# Substitution trials on an antibody Fv against a colicin E3-like ribonuclease domain

The target is a colicin E3-like ribonuclease domain-containing protein from Pseudomonadota.

Target sequence: MRMAYCPAPRTLRGFPKATKVVPKTPIQGGGLRKRWKDVDGTIYEWDYAHGRVEKYDSQGHHQGEFDP

Starting Fv, with VH and VL each numbered sequentially: VH: EVQLVQSGAEVKKPGASVKVSCKASGYTFTDHWMHWVRQAPGQGLEWIGGIDPDDGATSYRRKFQGRVTMTADTSTSTVYMELSSLRSEDTAVYYCARSTIVFYGYWGQGTLVTVSS VL: DVQVTQSPSSLSASVGDRVTITCRSSQSLLDNKGENFLSWYLHKPGKAPQLLIYEASNRASGVPDRFSGSGSGTDFTLTISSLQPEDFATYYCMQSDNTPITFGQGTKVEIK

Computed backbone of the complex, before any changes:
Amino acid sequence: MRMAYCPAPRTLRGFPKATKVVPKTPIQGGGLRKRWKDVDGTIYEWDYAHGRVEKYDSQGHHQGEFDP
Amino acid sequence: EVQLVQSGAEVKKPGASVKVSCKASGYTFTDHWMHWVRQAPGQGLEWIGGIDPDDGATSYRRKFQGRVTMTADTSTSTVYMELSSLRSEDTAVYYCARSTIVFYGYWGQGTLVTVSS
Amino acid sequence: DVQVTQSPSSLSASVGDRVTITCRSSQSLLDNKGENFLSWYLHKPGKAPQLLIYEASNRASGVPDRFSGSGSGTDFTLTISSLQPEDFATYYCMQSDNTPITFGQGTKVEIK
């Protein structure tokens, strides 16, 4: 089964105060995962395979996947 | 149909800079990273780096860091690669390529850059 | 850096011959979901590289079925089942699992 490709959105509708920040996490293919930071320090990174965001708290602890 | 059209050939002297353009059409420009790959005469393919046209994020191969700058202009759907402090070993054909996360499916026609004294 | 090494560096073959080219990676390209981050490209002088095979074994759209890819992890093979005159070119494998993205050194296929 072929891997899906879900382009990253320009903004996260479900997290409207989150703003783009410098990406850090490599992805296959040579790019970096699109990354946002919310006002409380929460980090969101885009999952290109599933079209969702990975959520991390301000201390870097993974909180799960969420719809954008 | 997806098309990537690059700027024309360049002849440069050592120490100069070159800026190659890659104009994209047939898809949403900001949805995909754009990468640059070169081939020097008699050599294989060498990845230089890539750019996300949506926010300008870049990832460069270490040997080019400090000499390469990639930019994107969303109003013209064009990516640029600038290489500075040129040397004779930078003589190559430079390609842009659109990626998904696993492969480079669409390539520009290539731009020959010749560096000679 | 992940290195990929092709064999042979060049070969000569006749139209109709079966051709195999190998690519070996210095570390596994298989992810935890069973996907191999290796692709194969055809390159002719004066033309852009052309994707032939992605994820080790999937033919790209429009690629003739005489081209097939196999292998997993560190060892991969491109096979041309019946070489045609238009197939003389240089072939590259590419790993896309880790930055920097790296290509094999190329295999030049010449027709006798």

Every structure and binding effect described here is computed rather than measured.

## Trial 1: VH A57->L

VH A57, in CDR-H2, rests its methyl group against target P23. According to the prediction, the A57->L variant binds the target far worse than the starting design, which remains the current lead.

The variant has no reliable placement on the target, so its contacts are unknown. A likely reason is that the space beside the proline ring suits a methyl group but is too shallow for leucine.

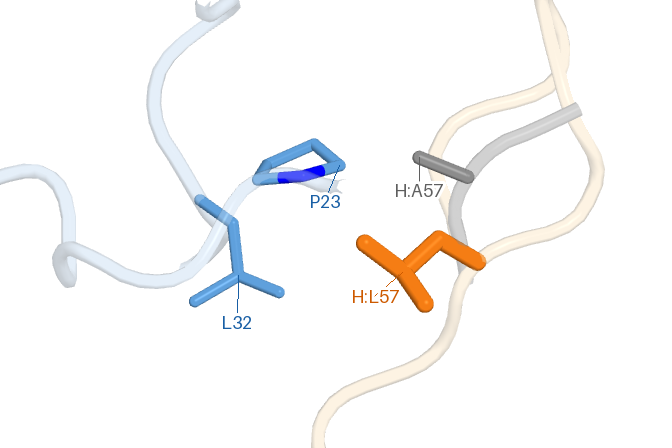
VH A57->L near target P23 and L32, with the old side chain in gray, the new one in orange and target residues in blue. The close-ups each come from a single predicted structure, whose polar contacts are dashed; a bond that most other predictions lack is treated as absent in the text.

## Trial 2: VH D52->Y + VH Y104->S

VH D52, in CDR-H2, forms a salt bridge with target K34, and VH Y104, in CDR-H3, hydrogen bonds to the backbone of target G29. Predicted binding under D52->Y + Y104->S is severely impaired, and neither substitution is kept.

The modelled complex is too uncertain to read. Tyrosine at 52 removes a charge that complements the lysine, while serine at 104 probably cannot reach the target backbone. Either or both could account for the loss.

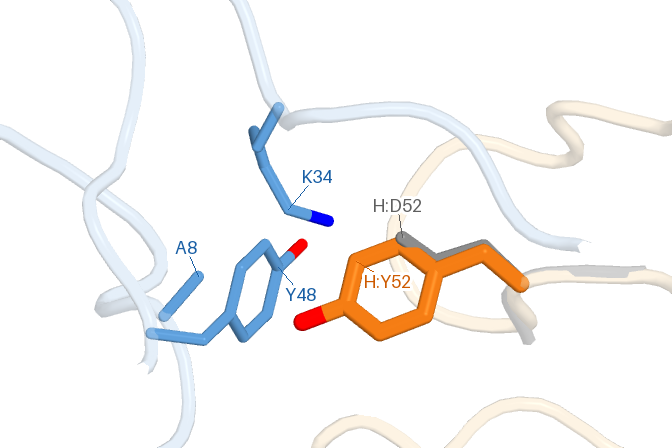
VH D52->Y, overlaid on the current lead's pose, with target A8, K34 and Y48.

## Trial 3: VL F37->D

The ring of VL F37, in CDR-L1, lies against target M3 and Q28. Relative to the current lead, F37->D greatly weakens the predicted association and is dropped.

No dependable binding geometry emerges. Aspartate would replace a broad nonpolar surface with a charge that is costly to bury beside methionine, which may explain the result.

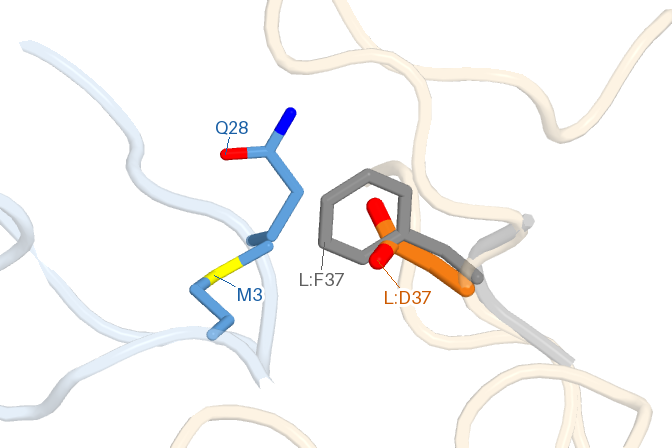
VL F37->D, overlaid on the current lead's pose, with target M3 and Q28.

## Trial 4: VL F37->G

This substitution removes the same VL side chain from target M3 and Q28 without introducing a charge. The computed outcome of F37->G is a large loss of binding, so phenylalanine stays.

Again the Fv's position is uncertain. Since glycine and aspartate both fare badly, the missing aromatic ring is a simpler explanation than unfavorable charge alone.

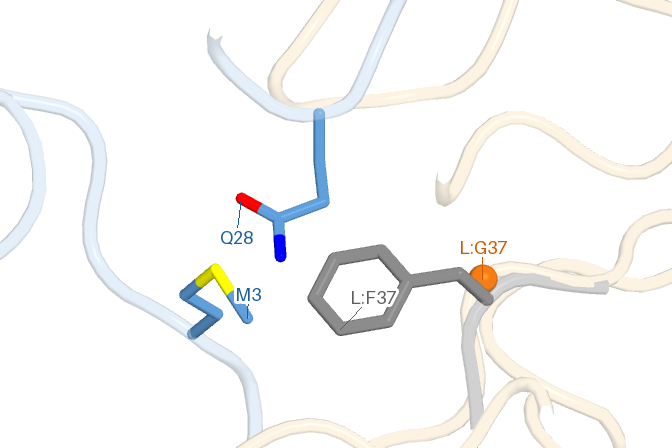
VL F37->G, superposed on the current lead's pose, beside target M3 and Q28.

## Trial 5: VH S99->E

VH S99, at the start of CDR-H3, makes no consistent contact with the target. Against the current lead, S99->E is predicted to leave the Fv a much poorer binder, and it is rejected.

There is no trustworthy complex, and no lost serine contact to explain the result. Glutamate may crowd the nearby target loop from I27 to G31, or it may disturb the shape of CDR-H3.

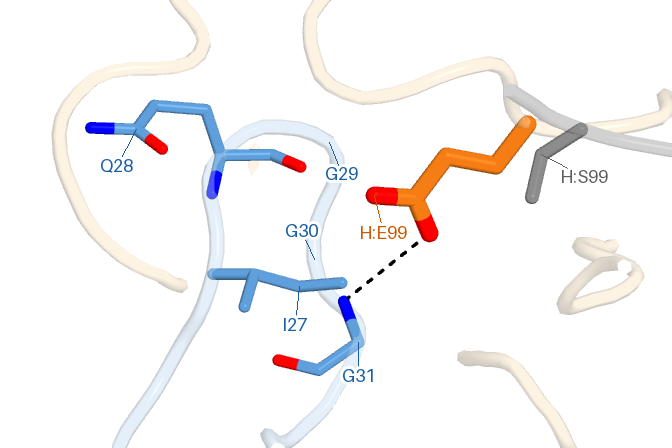
VH S99->E with target I27, Q28, G29, G30 and G31.

## Trial 6: VH V102->G

VH V102, in CDR-H3, makes a nonpolar contact with target M3. With V102->G adopted, the target is expected to be held much more tightly. This variant becomes the current lead.

VH G102 forms a backbone-to-backbone hydrogen bond with target Q28. VH Y104 now also leans on target G29, while VH I101 loses its backbone hydrogen bond to that residue. Glycine allows backbone angles that valine disfavors, so the loop can probably settle into a fit worth more than the contacts it gives up.

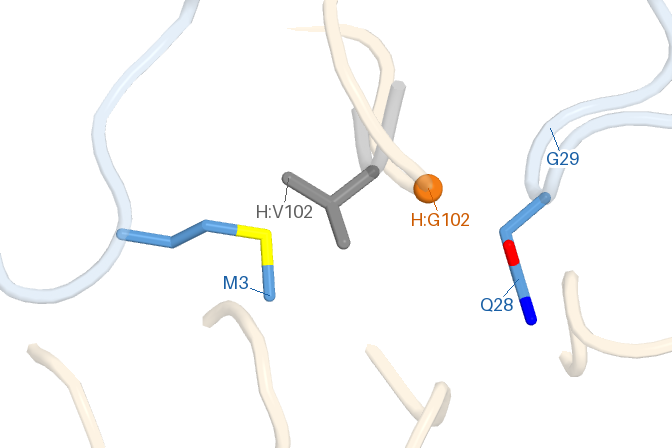
VH V102->G with target M3, Q28 and G29.

## Trial 7: VL K33->N

In the current lead, VL K33 of CDR-L1 forms a salt bridge with target D47 and lies along target H50. The prediction has the K33->N variant binding far worse than the current lead, so lysine is retained.

Asparagine only grazes target H50, and the salt bridge is gone. Being short and neutral, it appears to lack both the reach and the charge that this site rewards.

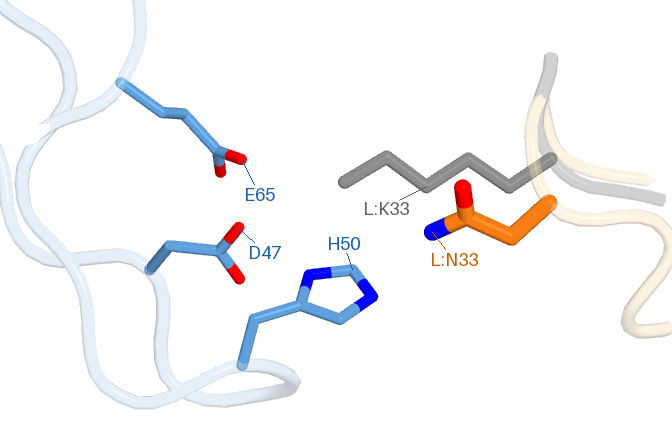
VL K33->N near target D47, H50 and E65.

## Trial 8: VH T100->D

VH T100, in CDR-H3, sits against target Y5. Modelled binding under T100->D is roughly preserved, and the current lead stands.

Aspartate makes only marginal contact with target Y5 and Q28, and target M3 loses its packing with VH I101, VL E35 and VL F37. The contacts do not explain why these losses cost so little.

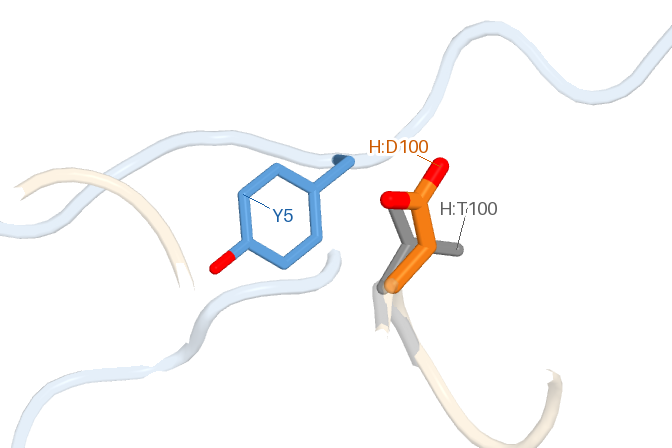
VH T100->D beside target Y5.

## Trial 9: VH D55->S + VH G102->P

VH D55, in CDR-H2, only brushes target K20 and K34 in the current lead, while VH G102 makes its backbone hydrogen bond with target Q28. Relative to the current lead, D55->S + G102->P weakens the computed association, and the pair is set aside.

VH S55 keeps a faint contact with target K34. VH P102 presses against target M3 and Q28, and VH I101 trades target M3 and A49 for I27. Proline has no amide hydrogen and restricts the backbone, so losing the hydrogen bond and glycine's freedom is a plausible cause. A contribution from D55->S cannot be excluded.

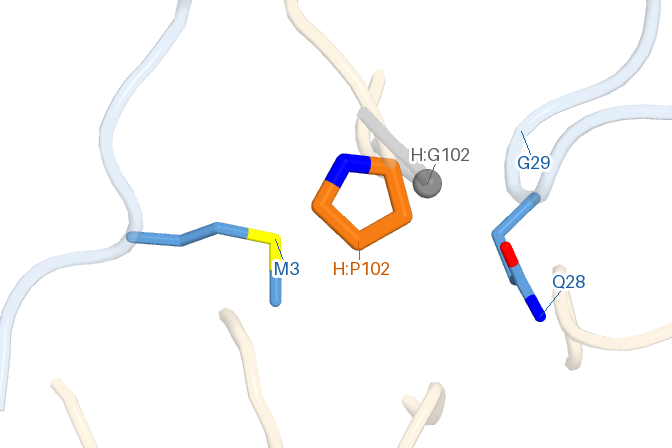
VH G102->P with target M3, Q28 and G29.

## Trial 10: VL D97->N

VL D97, in CDR-L3, hydrogen bonds to target Q28. The predicted outcome of D97->N is a gain in binding, and it joins VH V102->G in the current lead.

Asparagine also hydrogen bonds to target Q28, so the contacts alone do not account for the gain. A neutral amide may be cheaper to withdraw from water than a carboxylate whose partner is uncharged.

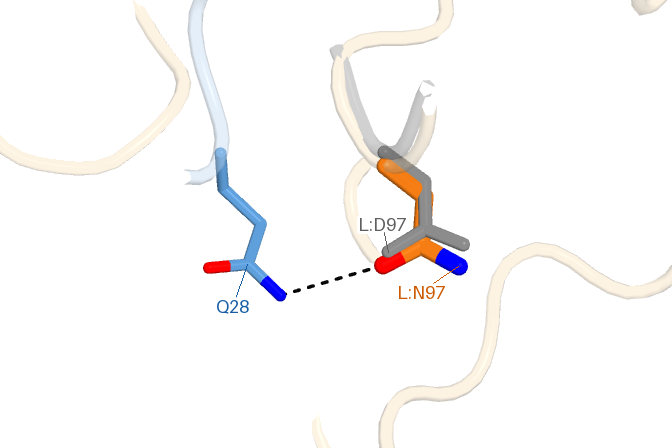
VL D97->N beside target Q28.

## Trial 11: VH T30->D + VH D31->E

In CDR-H1, VH T30 scarcely reaches target R10, while VH D31 makes a backbone hydrogen bond to target Y5 and rests on target P7. Against the current lead, T30->D + D31->E is predicted to leave binding essentially unchanged. Neither is carried forward.

VH D30 gains a salt bridge with target R10, and VH E31 keeps the aspartate's contacts. The new ion pair may add little because VH D54 already engages that arginine.

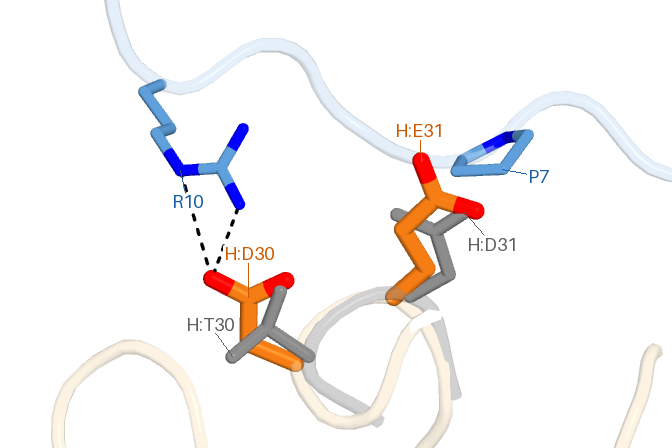
VH T30->D + VH D31->E with target P7 and R10.

## Trial 12: VL S96->F

VL S96, in CDR-L3, shares a backbone-to-backbone hydrogen bond with target G29. Should S96->F be adopted, the target is expected to be held far more weakly, so serine stays.

The variant finds no convincing binding position. Phenylalanine has the same backbone groups, but its ring probably obstructs the close approach that the hydrogen bond requires.

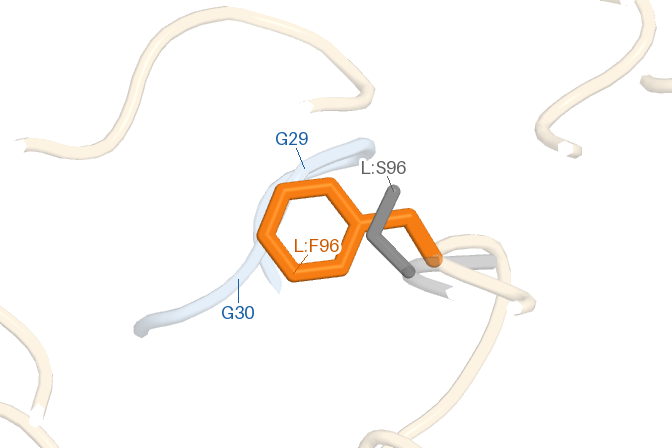
VL S96->F near target G29 and G30.

## Trial 13: VL I101->W

VL I101, in CDR-L3, lies against target G29 and G30. According to the prediction, the I101->W variant binds far worse than the current lead and is discarded.

Its contacts cannot be assigned with any confidence. The target glycines present bare backbone, with no side chains that could turn aside, so a bulky indole would likely push the whole loop away.

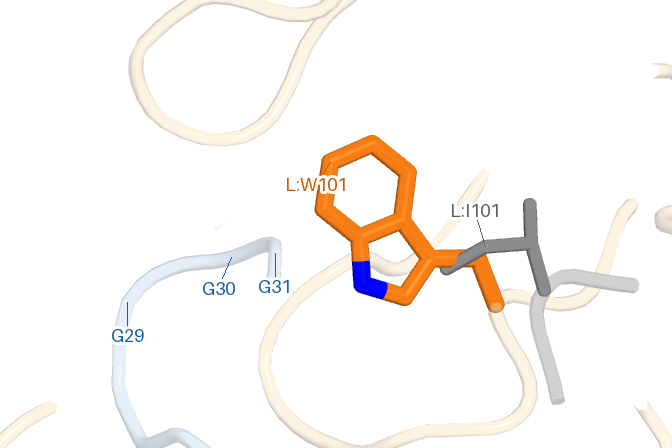
VL I101->W with target G29, G30 and G31.

## Trial 14: VH D54->I + VL K33->L

VH D54, in CDR-H2, forms salt bridges with target R10 and K34. VL K33 pairs with target D47 and contacts target H50. Computed binding under D54->I + K33->L is heavily impaired, and both charged residues stay.

No well-defined complex results. Each substitution puts hydrocarbon where a complementary charge stood. The loss agrees with trial 7 on the value of VL K33, but the share due to D54->I is unknown.

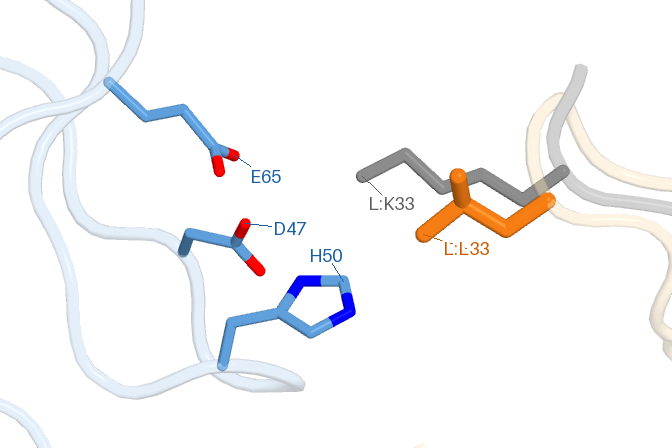
VL K33->L, overlaid on the current lead's pose, with target D47, H50 and E65.

## Trial 15: VH H32->Y + VL I101->A

VH H32, in CDR-H1, contacts target Y5, and VL I101 lies against target G29 and G30. Relative to the current lead, H32->Y + I101->A strengthens the predicted association, and both are carried forward.

VH Y32 still meets target Y5, while VL A101 only skims target G29. The hydrogen bonds from VH H35 to target G29 and from VL N97 to target Q28 disappear, so the contacts offer no clear reason for the gain. Tyrosine may provide a better aromatic surface, or alanine may give the target loop room. Neither is tested alone.

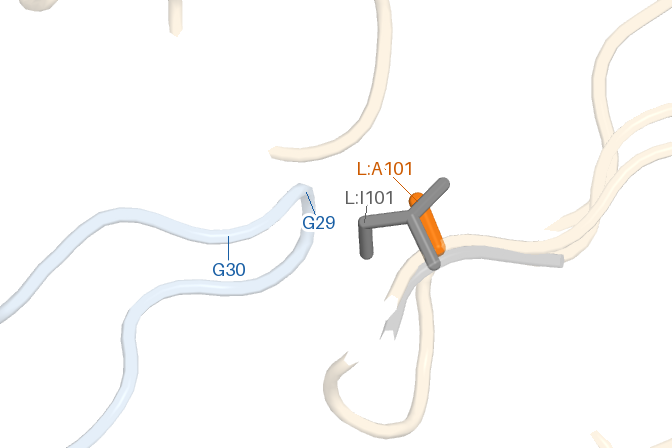
VL I101->A near target G29 and G30.

## Trial 16: VH Y32->I

The newly introduced VH Y32 rests against target Y5. The modelled outcome of Y32->I is a loss of binding, so tyrosine remains.

Isoleucine also contacts target Y5. Elsewhere, VL A101 settles against target G29, and VH S59 loses its hydrogen bond to the backbone of target G30. A flat ring seems to suit target Y5 better than a branched chain does, although this does not rank tyrosine against histidine.

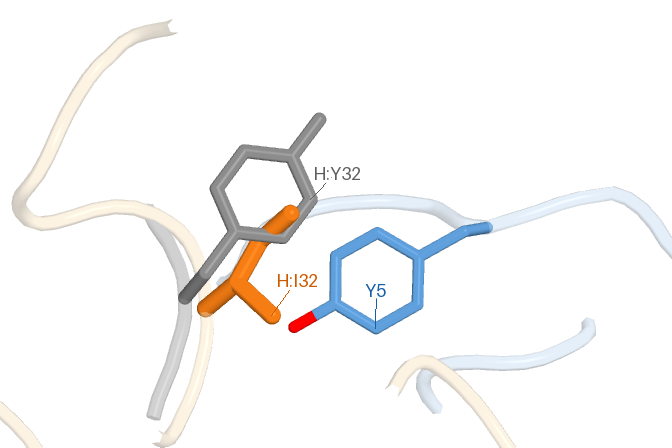
VH Y32->I beside target Y5.

## Trial 17: VH S59->I

VH S59, in CDR-H2, hydrogen bonds to the backbone of target G30 and contacts target L32. Should S59->I be adopted, the target is predicted to be held about equally tightly. The current lead keeps serine.

Isoleucine loses the hydrogen bond but stays against target L32. Better nonpolar contact with the leucine may offset the missing polar one.

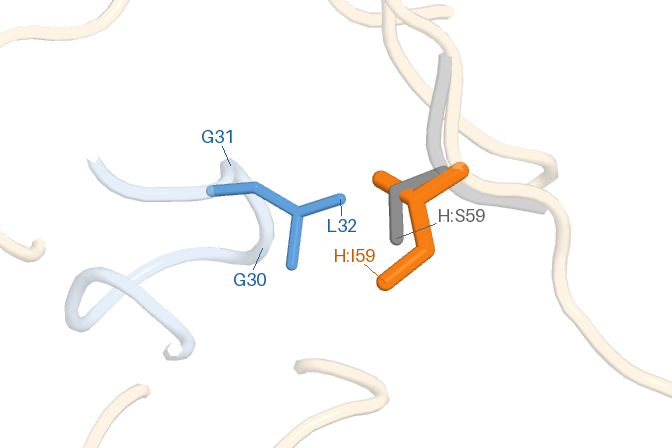
VH S59->I with target G30, G31 and L32.

## Final design: VH H32->Y + VH V102->G + VL D97->N + VL I101->A

The best design overall is the variant from trial 15. It is predicted to bind far better than the starting Fv, and its interface is modelled with confidence.

Final sequence: VH: EVQLVQSGAEVKKPGASVKVSCKASGYTFTDYWMHWVRQAPGQGLEWIGGIDPDDGATSYRRKFQGRVTMTADTSTSTVYMELSSLRSEDTAVYYCARSTIGFYGYWGQGTLVTVSS VL: DVQVTQSPSSLSASVGDRVTITCRSSQSLLDNKGENFLSWYLHKPGKAPQLLIYEASNRASGVPDRFSGSGSGTDFTLTISSLQPEDFATYYCMQSNNTPATFGQGTKVEIK

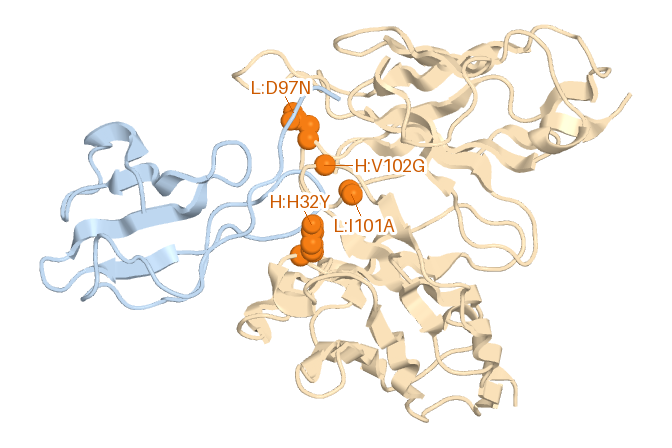
The whole final complex, with the target in pale blue, the Fv in pale orange and side chains that differ from the start as orange spheres.

## What this target wants from a binder

The predictions favor a close, uncrowded fit around the target's glycine-rich loop, Q28 to L32. VH G102 and VL S96 bond to it backbone to backbone, while VH W33, H35, W47 and Y104 line it. Glycine at VH 102 brings the largest predicted gain, and neutral asparagine is preferred to aspartate at VL 97. Larger residues in this neighborhood are best avoided, particularly phenylalanine at VL 96, tryptophan at VL 101 and glutamate at VH 99, as is leucine at VH 57 beside target P23.

Near the target's N-terminus, the predictions favor aromatic rings: phenylalanine at VL 37 against target M3, and tyrosine over isoleucine at VH 32 against target Y5. VH I101 adds nonpolar contact with both target residues.

They also favor keeping complementary charges. VH D52, D54 and D55 face target R10, K20 and K34, although each aspartate is changed only alongside another position. Lysine is strongly preferred to asparagine at VL 33, even though its salt bridge with target D47 is not among the final model's contacts. There is more latitude at VH 30, 31, 59 and 100, where the substitutions tried leave predicted binding about the same.